# Minibinder mutations against excisionase from Xanthomonadales

Target sequence: MKLMLVHKWAEKYFDEDSRPDAQLLGRWCRNGKIPATKVVGQWYVDEHAWLAGGDDLVASVLAAA

Starting binder sequence: SIQEERNDLRFQAAMVRHRLEALADLLEKKIAKSTDQAKKKKAAEYFKLVGEINGRISAALEAGDFAAVRKSLAAGRKLLRQIAELVVSL

Nothing here comes from a binding experiment: every structure and every outcome is a computed prediction.

## Mutant 1: R to E at position 10

Problem. Binder R10, in helix 1, rests against target S18 and hydrogen-bonds to its backbone. What does reversing the charge with E do?

Solution. Predicted affinity is about the same, and the starting design stays. E10 loses the hydrogen bond but still touches target S18, suggesting that this bond contributes little here.

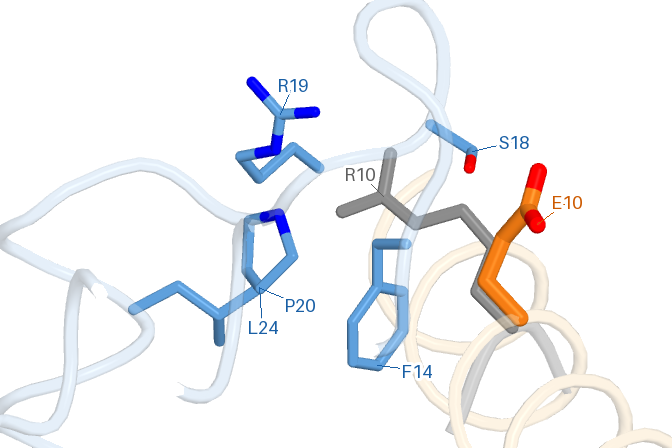
R to E at position 10 near target S18, R19 and P20, with the old side chain gray, the new one orange and target residues blue. Dashes in these pictures mark polar contacts in a single prediction; the text counts only contacts that most of the models share.

## Mutant 2: D to Y at position 8, R to L at position 81

Problem. Binder D8 forms a salt bridge with target K33, while R81 in helix 3 only grazes target D55 and L57. How do the uncharged Y and L fare?

Solution. The pair is predicted to impair binding and is dropped. The complex can no longer be modelled with confidence. Removing the salt bridge is a plausible cause, though this mutant cannot separate the two mutations.

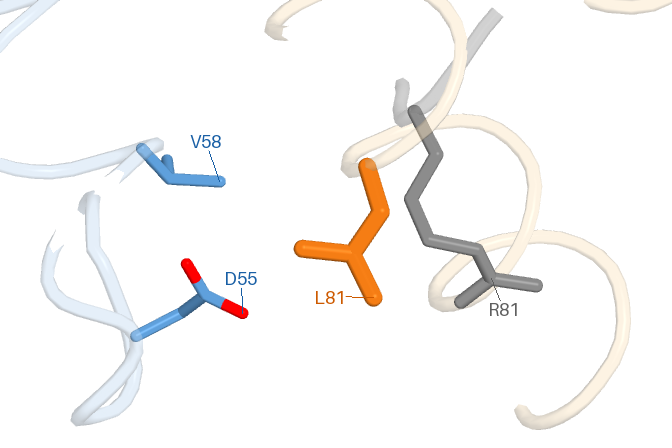
R to L at position 81, with target D55 and V58.

## Mutant 3: D to T at position 8

Problem. What if only binder D8, the partner of target K33, changes, this time to the small, polar T?

Solution. Predicted affinity decreases, so D8 stays. Again no reliable binding arrangement emerges. Y and T differ greatly in size but both lack a negative charge, which points to charge as the useful property.

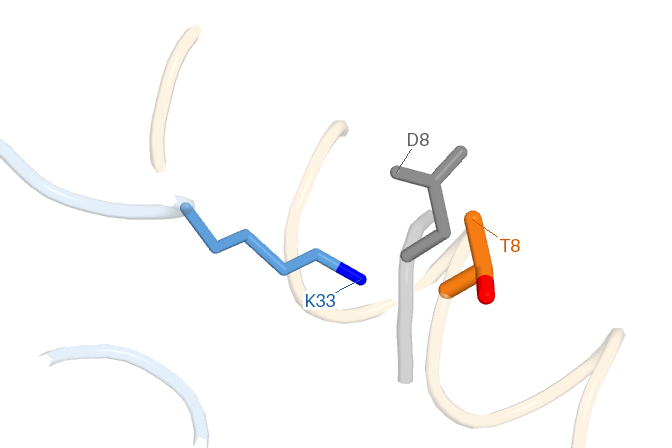
D to T at position 8, with target K33.

## Mutant 4: H to V at position 18

Problem. Binder H18, in helix 1, lies against target Y13. What happens when a branched, nonpolar V replaces the ring?

Solution. Predicted binding hardly changes, and H18 is retained. V18 touches target Y13, W50 and L51, while binder R10 and R17 gain hydrogen bonds to the backbones of target R19 and Y13, respectively. This largely nonpolar patch seems to accept either side chain.

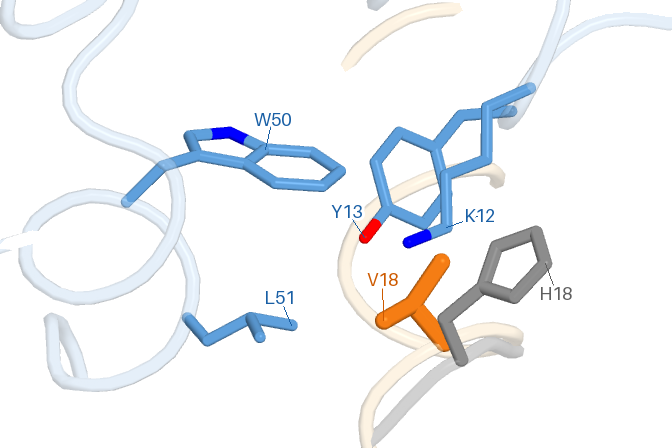
H to V at position 18, with target K12, Y13, W50 and L51.

## Mutant 5: A to M at position 84

Problem. Binder A84, in helix 3, contacts target L57. Does the longer M make a difference?

Solution. It brings a large predicted gain and becomes part of the best design so far. M84 still touches target L57, while binder L23 loses target L62 and binder V87 loses target V61. A flexible nonpolar chain may fit L57 more closely in this setting, but the contacts do not explain so large an effect.

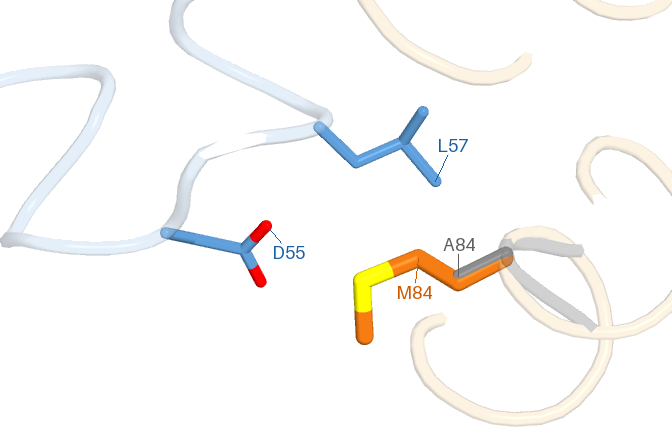
A to M at position 84 near target D55 and L57, with the old binder overlaid on the new pose.

## Mutant 6: H to R at position 18

Problem. With M84 in place, binder H18 still lies against target Y13. How does a long, positive R compare?

Solution. Predicted affinity decreases sharply, and the mutation is discarded. R18 hydrogen-bonds to target Y13 and touches Y13, W50 and L51, so the contacts alone do not account for the loss. Since V was tolerated, the cost may lie in placing a bulky charge on a nonpolar patch near target K12.

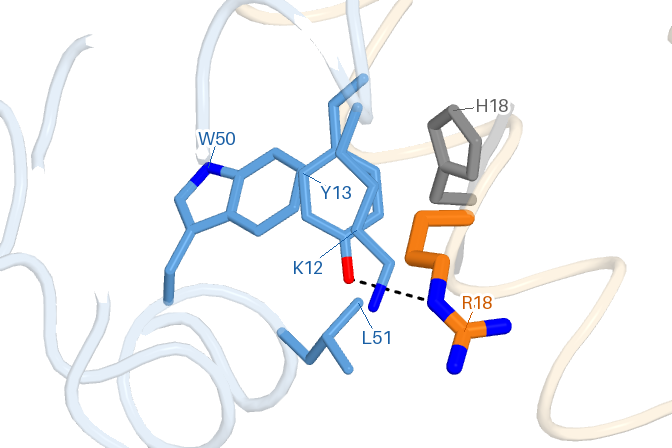
H to R at position 18, with target K12, Y13, W50 and L51.

## Mutant 7: N to I at position 7, L to R at position 26

Problem. Toward opposite ends of helix 1, binder N7 touches target L24 and binder L26 touches target V61. What follows from making the first nonpolar and the second charged?

Solution. The result is a large predicted loss, and neither is kept. I7 contacts target L24 and W28. R26 hydrogen-bonds to the backbones of target V61 and A64 and rests on A64. Trading nonpolar packing on V61 for a charged group may be costly, but either mutation could be responsible.

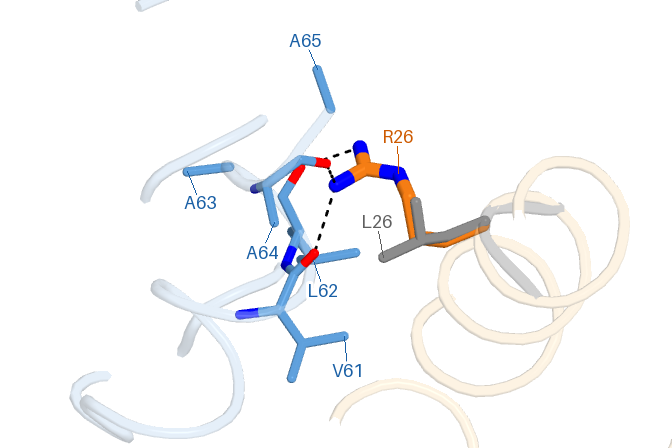
L to R at position 26 near target V61, L62 and A64, with the old binder overlaid on the new pose.

## Mutant 8: L to E at position 23

Problem. Binder L23, in helix 1, sits against target V61. What does a negative E do there?

Solution. It is expected to hurt binding, so L23 stays. E23 finds no lasting partner and the binder shifts, with its R19 losing target L51 and its A14 losing target W50, although other contacts form. A carboxylate probably prefers water to this hydrophobic target helix.

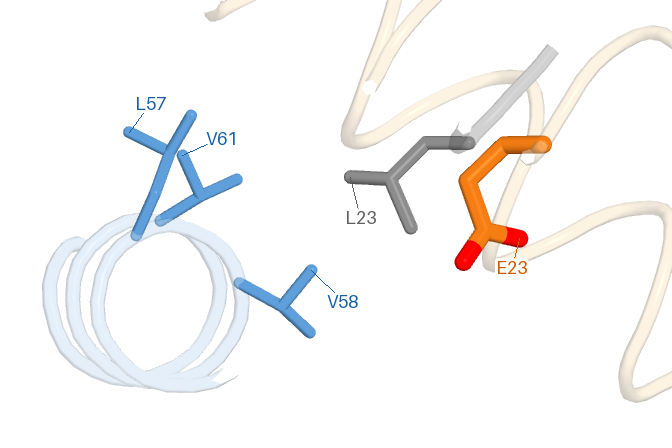
L to E at position 23, with target L57, V58 and V61.

## Mutant 9: F to L at position 11, M to Q at position 15

Problem. In helix 1, binder F11 nestles among target W28, K33, I34 and W50, and binder M15 also touches W50. How does a smaller L with a polar Q perform?

Solution. The pair is predicted to improve binding, and both mutations enter the best design so far. L11 keeps those neighbours and adds target W9. Q15 stays against target W50 and hydrogen-bonds to its backbone. A better fit in the aromatic pocket, the new bond, or both could explain the gain.

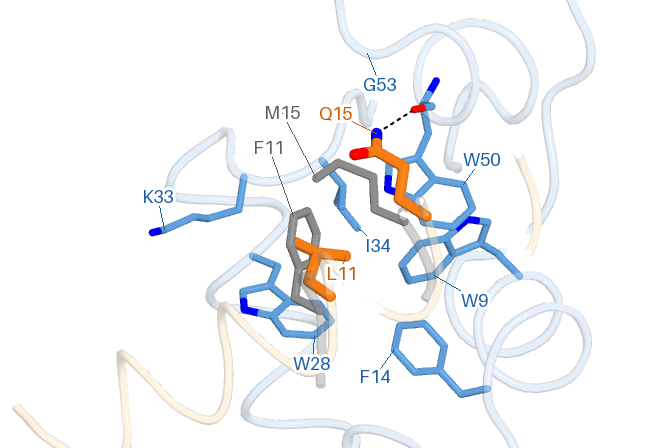
F to L at position 11 and M to Q at position 15, with target W9, W28, K33, I34 and W50.

## Mutant 10: R to W at position 19

Problem. Binder R19 touches target L51 and hydrogen-bonds to the backbones of L51 and A52. What is the effect of an aromatic W?

Solution. W is predicted to diminish binding and is not kept. It retains the bond to target L51 and lies against G54, D55 and V58, but loses the bond to A52. With a single side-chain donor, W probably cannot engage several backbone carbonyls as R can.

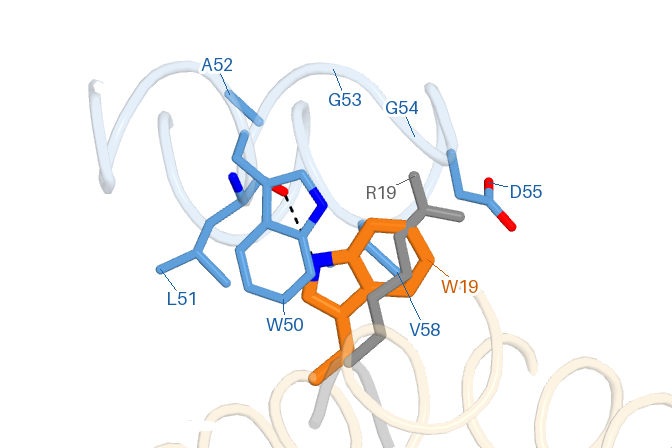
R to W at position 19, with target L51, A52, G54, D55 and V58.

## Mutant 11: E to L at position 21

Problem. Binder E21, in helix 1, makes no consistent contact with the target. Does a nonpolar L matter?

Solution. No appreciable change in affinity is predicted, and E21 remains. L21 also stays clear of the target, presumably because this position lies outside the interface.

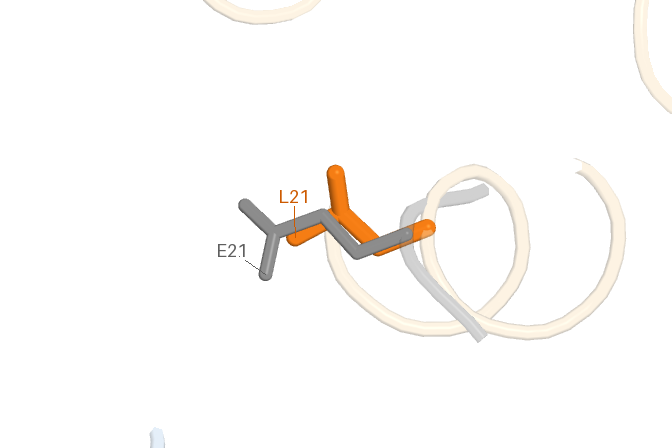
E to L at position 21, with no target residue near enough to show.

## Mutant 12: A to M at position 14, S to H at position 58

Problem. Binder A14 sits against target F14 and W50, and binder S58 in helix 2 hydrogen-bonds to target D15. What happens when both grow?

Solution. Predicted affinity decreases, and both mutations are dropped. M14 and H58 keep the same partners, but binder R10 loses its bond to the target R19 backbone, and binder E62 leaves target D17. Extra bulk at either position may nudge this target loop away.

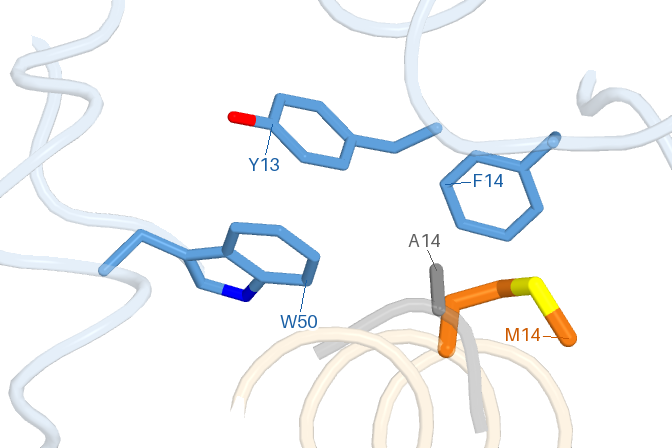
A to M at position 14, with target Y13, F14 and W50.

## Mutant 13: R to Q at position 10, R to M at position 19

Problem. Binder R10 hydrogen-bonds to the target backbone at S18 and R19, and binder R19 does so at L51 and A52. How do two neutral replacements fare?

Solution. They give a predicted loss and are set aside. Q10 only brushes target F14 and S18, while M19 lies against target L51, A52, V58 and L62 without hydrogen bonds. The added packing apparently fails to repay the lost backbone bonds, though each mutation's share is unknown.

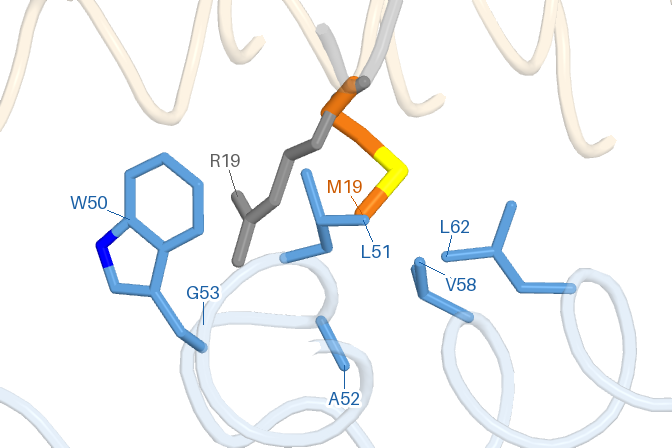
R to M at position 19, with target L51, A52, V58 and L62.

## Mutant 14: L to V at position 11, V to N at position 88

Problem. Binder L11 contacts target W9, W28, K33, I34 and W50, whereas binder V88 in helix 3 scarcely reaches target L57. What do a shorter V and a polar N do?

Solution. Together they are predicted to impair binding severely, so neither is adopted. V11 reaches only target W28 and W50, and N88 remains at the fringe of target L57. An underfilled pocket is the likelier cause, although the pair does not prove it.

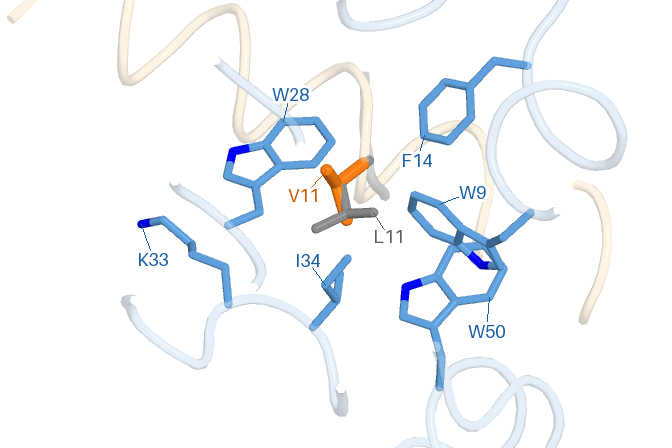
L to V at position 11, with target W9, W28, K33, I34 and W50.

## Mutant 15: R to H at position 19

Problem. Binder R19 bonds to the target backbone at L51 and A52. How does H, another hydrogen-bond donor, compare?

Solution. H is expected to hurt binding, and R stays. H19 bonds to the backbone of target L51 and touches V58, but has no bond to A52. As with W and M, the reach, multiple donors or positive charge of R may be what is missing.

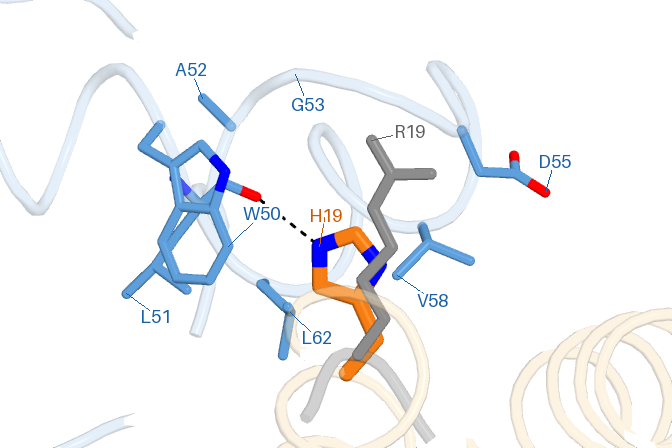
R to H at position 19, with target L51, A52, G53 and V58.

## Mutant 16: N to E at position 7

Problem. Binder N7 leans on target L24. What does a negative E change?

Solution. Predicted affinity holds about level, and N7 is retained. E7 keeps the contact and adds a salt bridge with target R27. Such a bridge at the interface edge may only just repay the cost of displacing water.

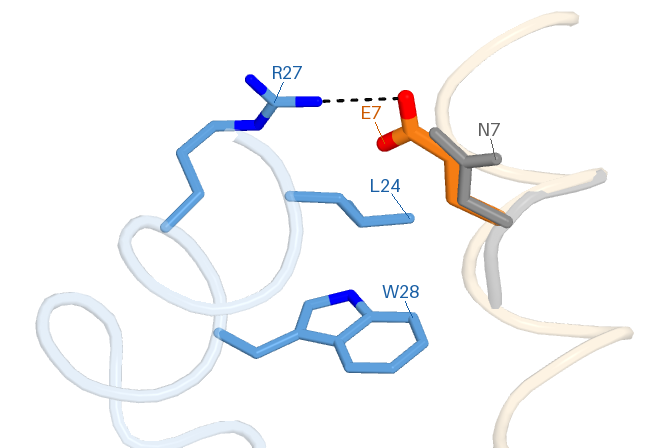
N to E at position 7, with target L24, R27 and W28.

## Mutant 17: L to V at position 11

Problem. Binder L11 sits among target W9, W28, K33, I34 and W50. What does V do with position 88 left alone?

Solution. This single mutation causes a large predicted loss, so L11 stays. V11 holds only target W28, and binder R10 loses its bond to the target R19 backbone. The short, β-branched V probably cannot fill a pocket that L and F both reach into, which would suffice to explain mutant 14.

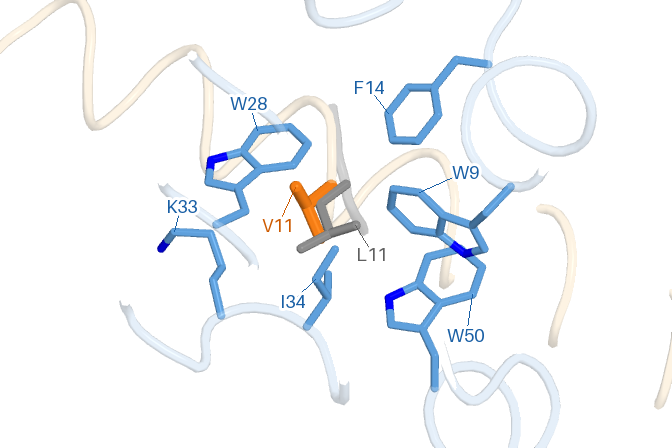
L to V at position 11, with target W9, F14, W28, I34 and W50.

## Mutant 18: M to A at position 84

Problem. Binder M84 now touches target L57 and V58. What does returning to A do, with binder L11 and Q15 present?

Solution. Predicted affinity increases, making this the best design so far. A84 contacts target L57, V58 and V61, and binder L80 reaches V58. Binder R19 trades its backbone bond at target A52 for one at G53 and touches L62. The small side chain may let the helices sit closer. Because M was favored in mutant 5, the preference here appears to depend on positions 11 and 15.

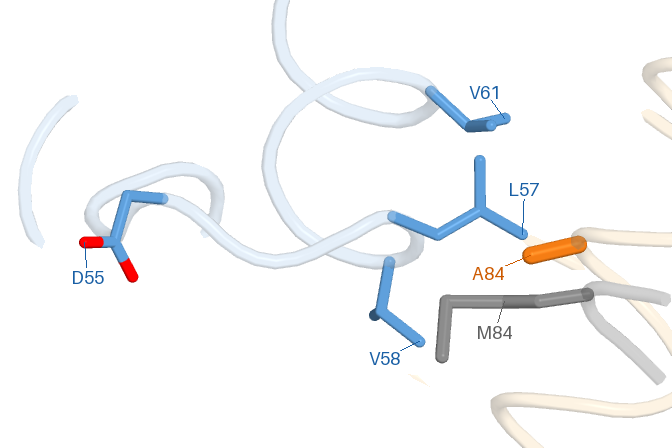
M to A at position 84, with target L57, V58 and V61.

## Mutant 19: Q to K at position 15

Problem. Binder Q15 rests on target W50 and hydrogen-bonds to its backbone. How does a positive K behave?

Solution. Predicted binding is essentially unchanged, and Q15 remains. K15 makes the same contacts, likely because both residues carry a donor at the end of a flexible chain.

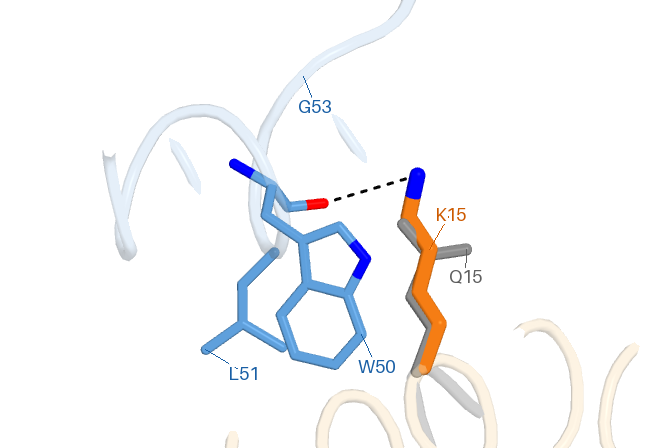
Q to K at position 15, with target W50, L51 and G53.

## The final design and what the target favors

Mutant 18 is the best overall: SIQEERNDLRLQAAQVRHRLEALADLLEKKIAKSTDQAKKKKAAEYFKLVGEINGRISAALEAGDFAAVRKSLAAGRKLLRQIAELVVSL

It differs from the start only by F to L at position 11 and M to Q at position 15. It shows a large predicted gain over the start, and its interface is modelled with confidence.

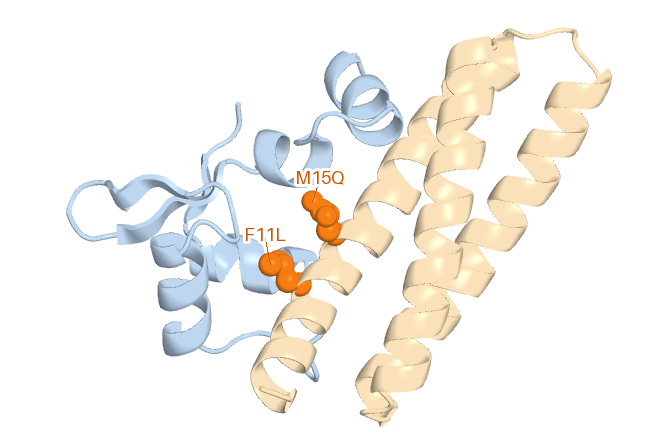
The final complex, with the target pale blue, the binder pale orange and side chains that differ from the start as orange spheres.

Binder helix 1 carries most of the interface. The predictions favor L at position 11, in the pocket of target W9, W28, K33, I34 and W50, together with Q or K at position 15 to bond to the target W50 backbone. They also favor a negative D at position 8 opposite target K33, R at position 19 for the target backbone around L51, and nonpolar L at position 23 against target V61 and L62. Helix 3 adds nonpolar packing on target L57, V58 and V61, with A preferred at position 84 once binder L11 and Q15 are present.

The predictions argue against removing the charge at binder position 8, shortening position 11 to V, placing R at 18 or E at 23, and replacing R19 with W or H. Bulk at 14 and charge at 26 are also suspect, though each appears only alongside another mutation. Extra contacts alone do not reliably boost predicted binding.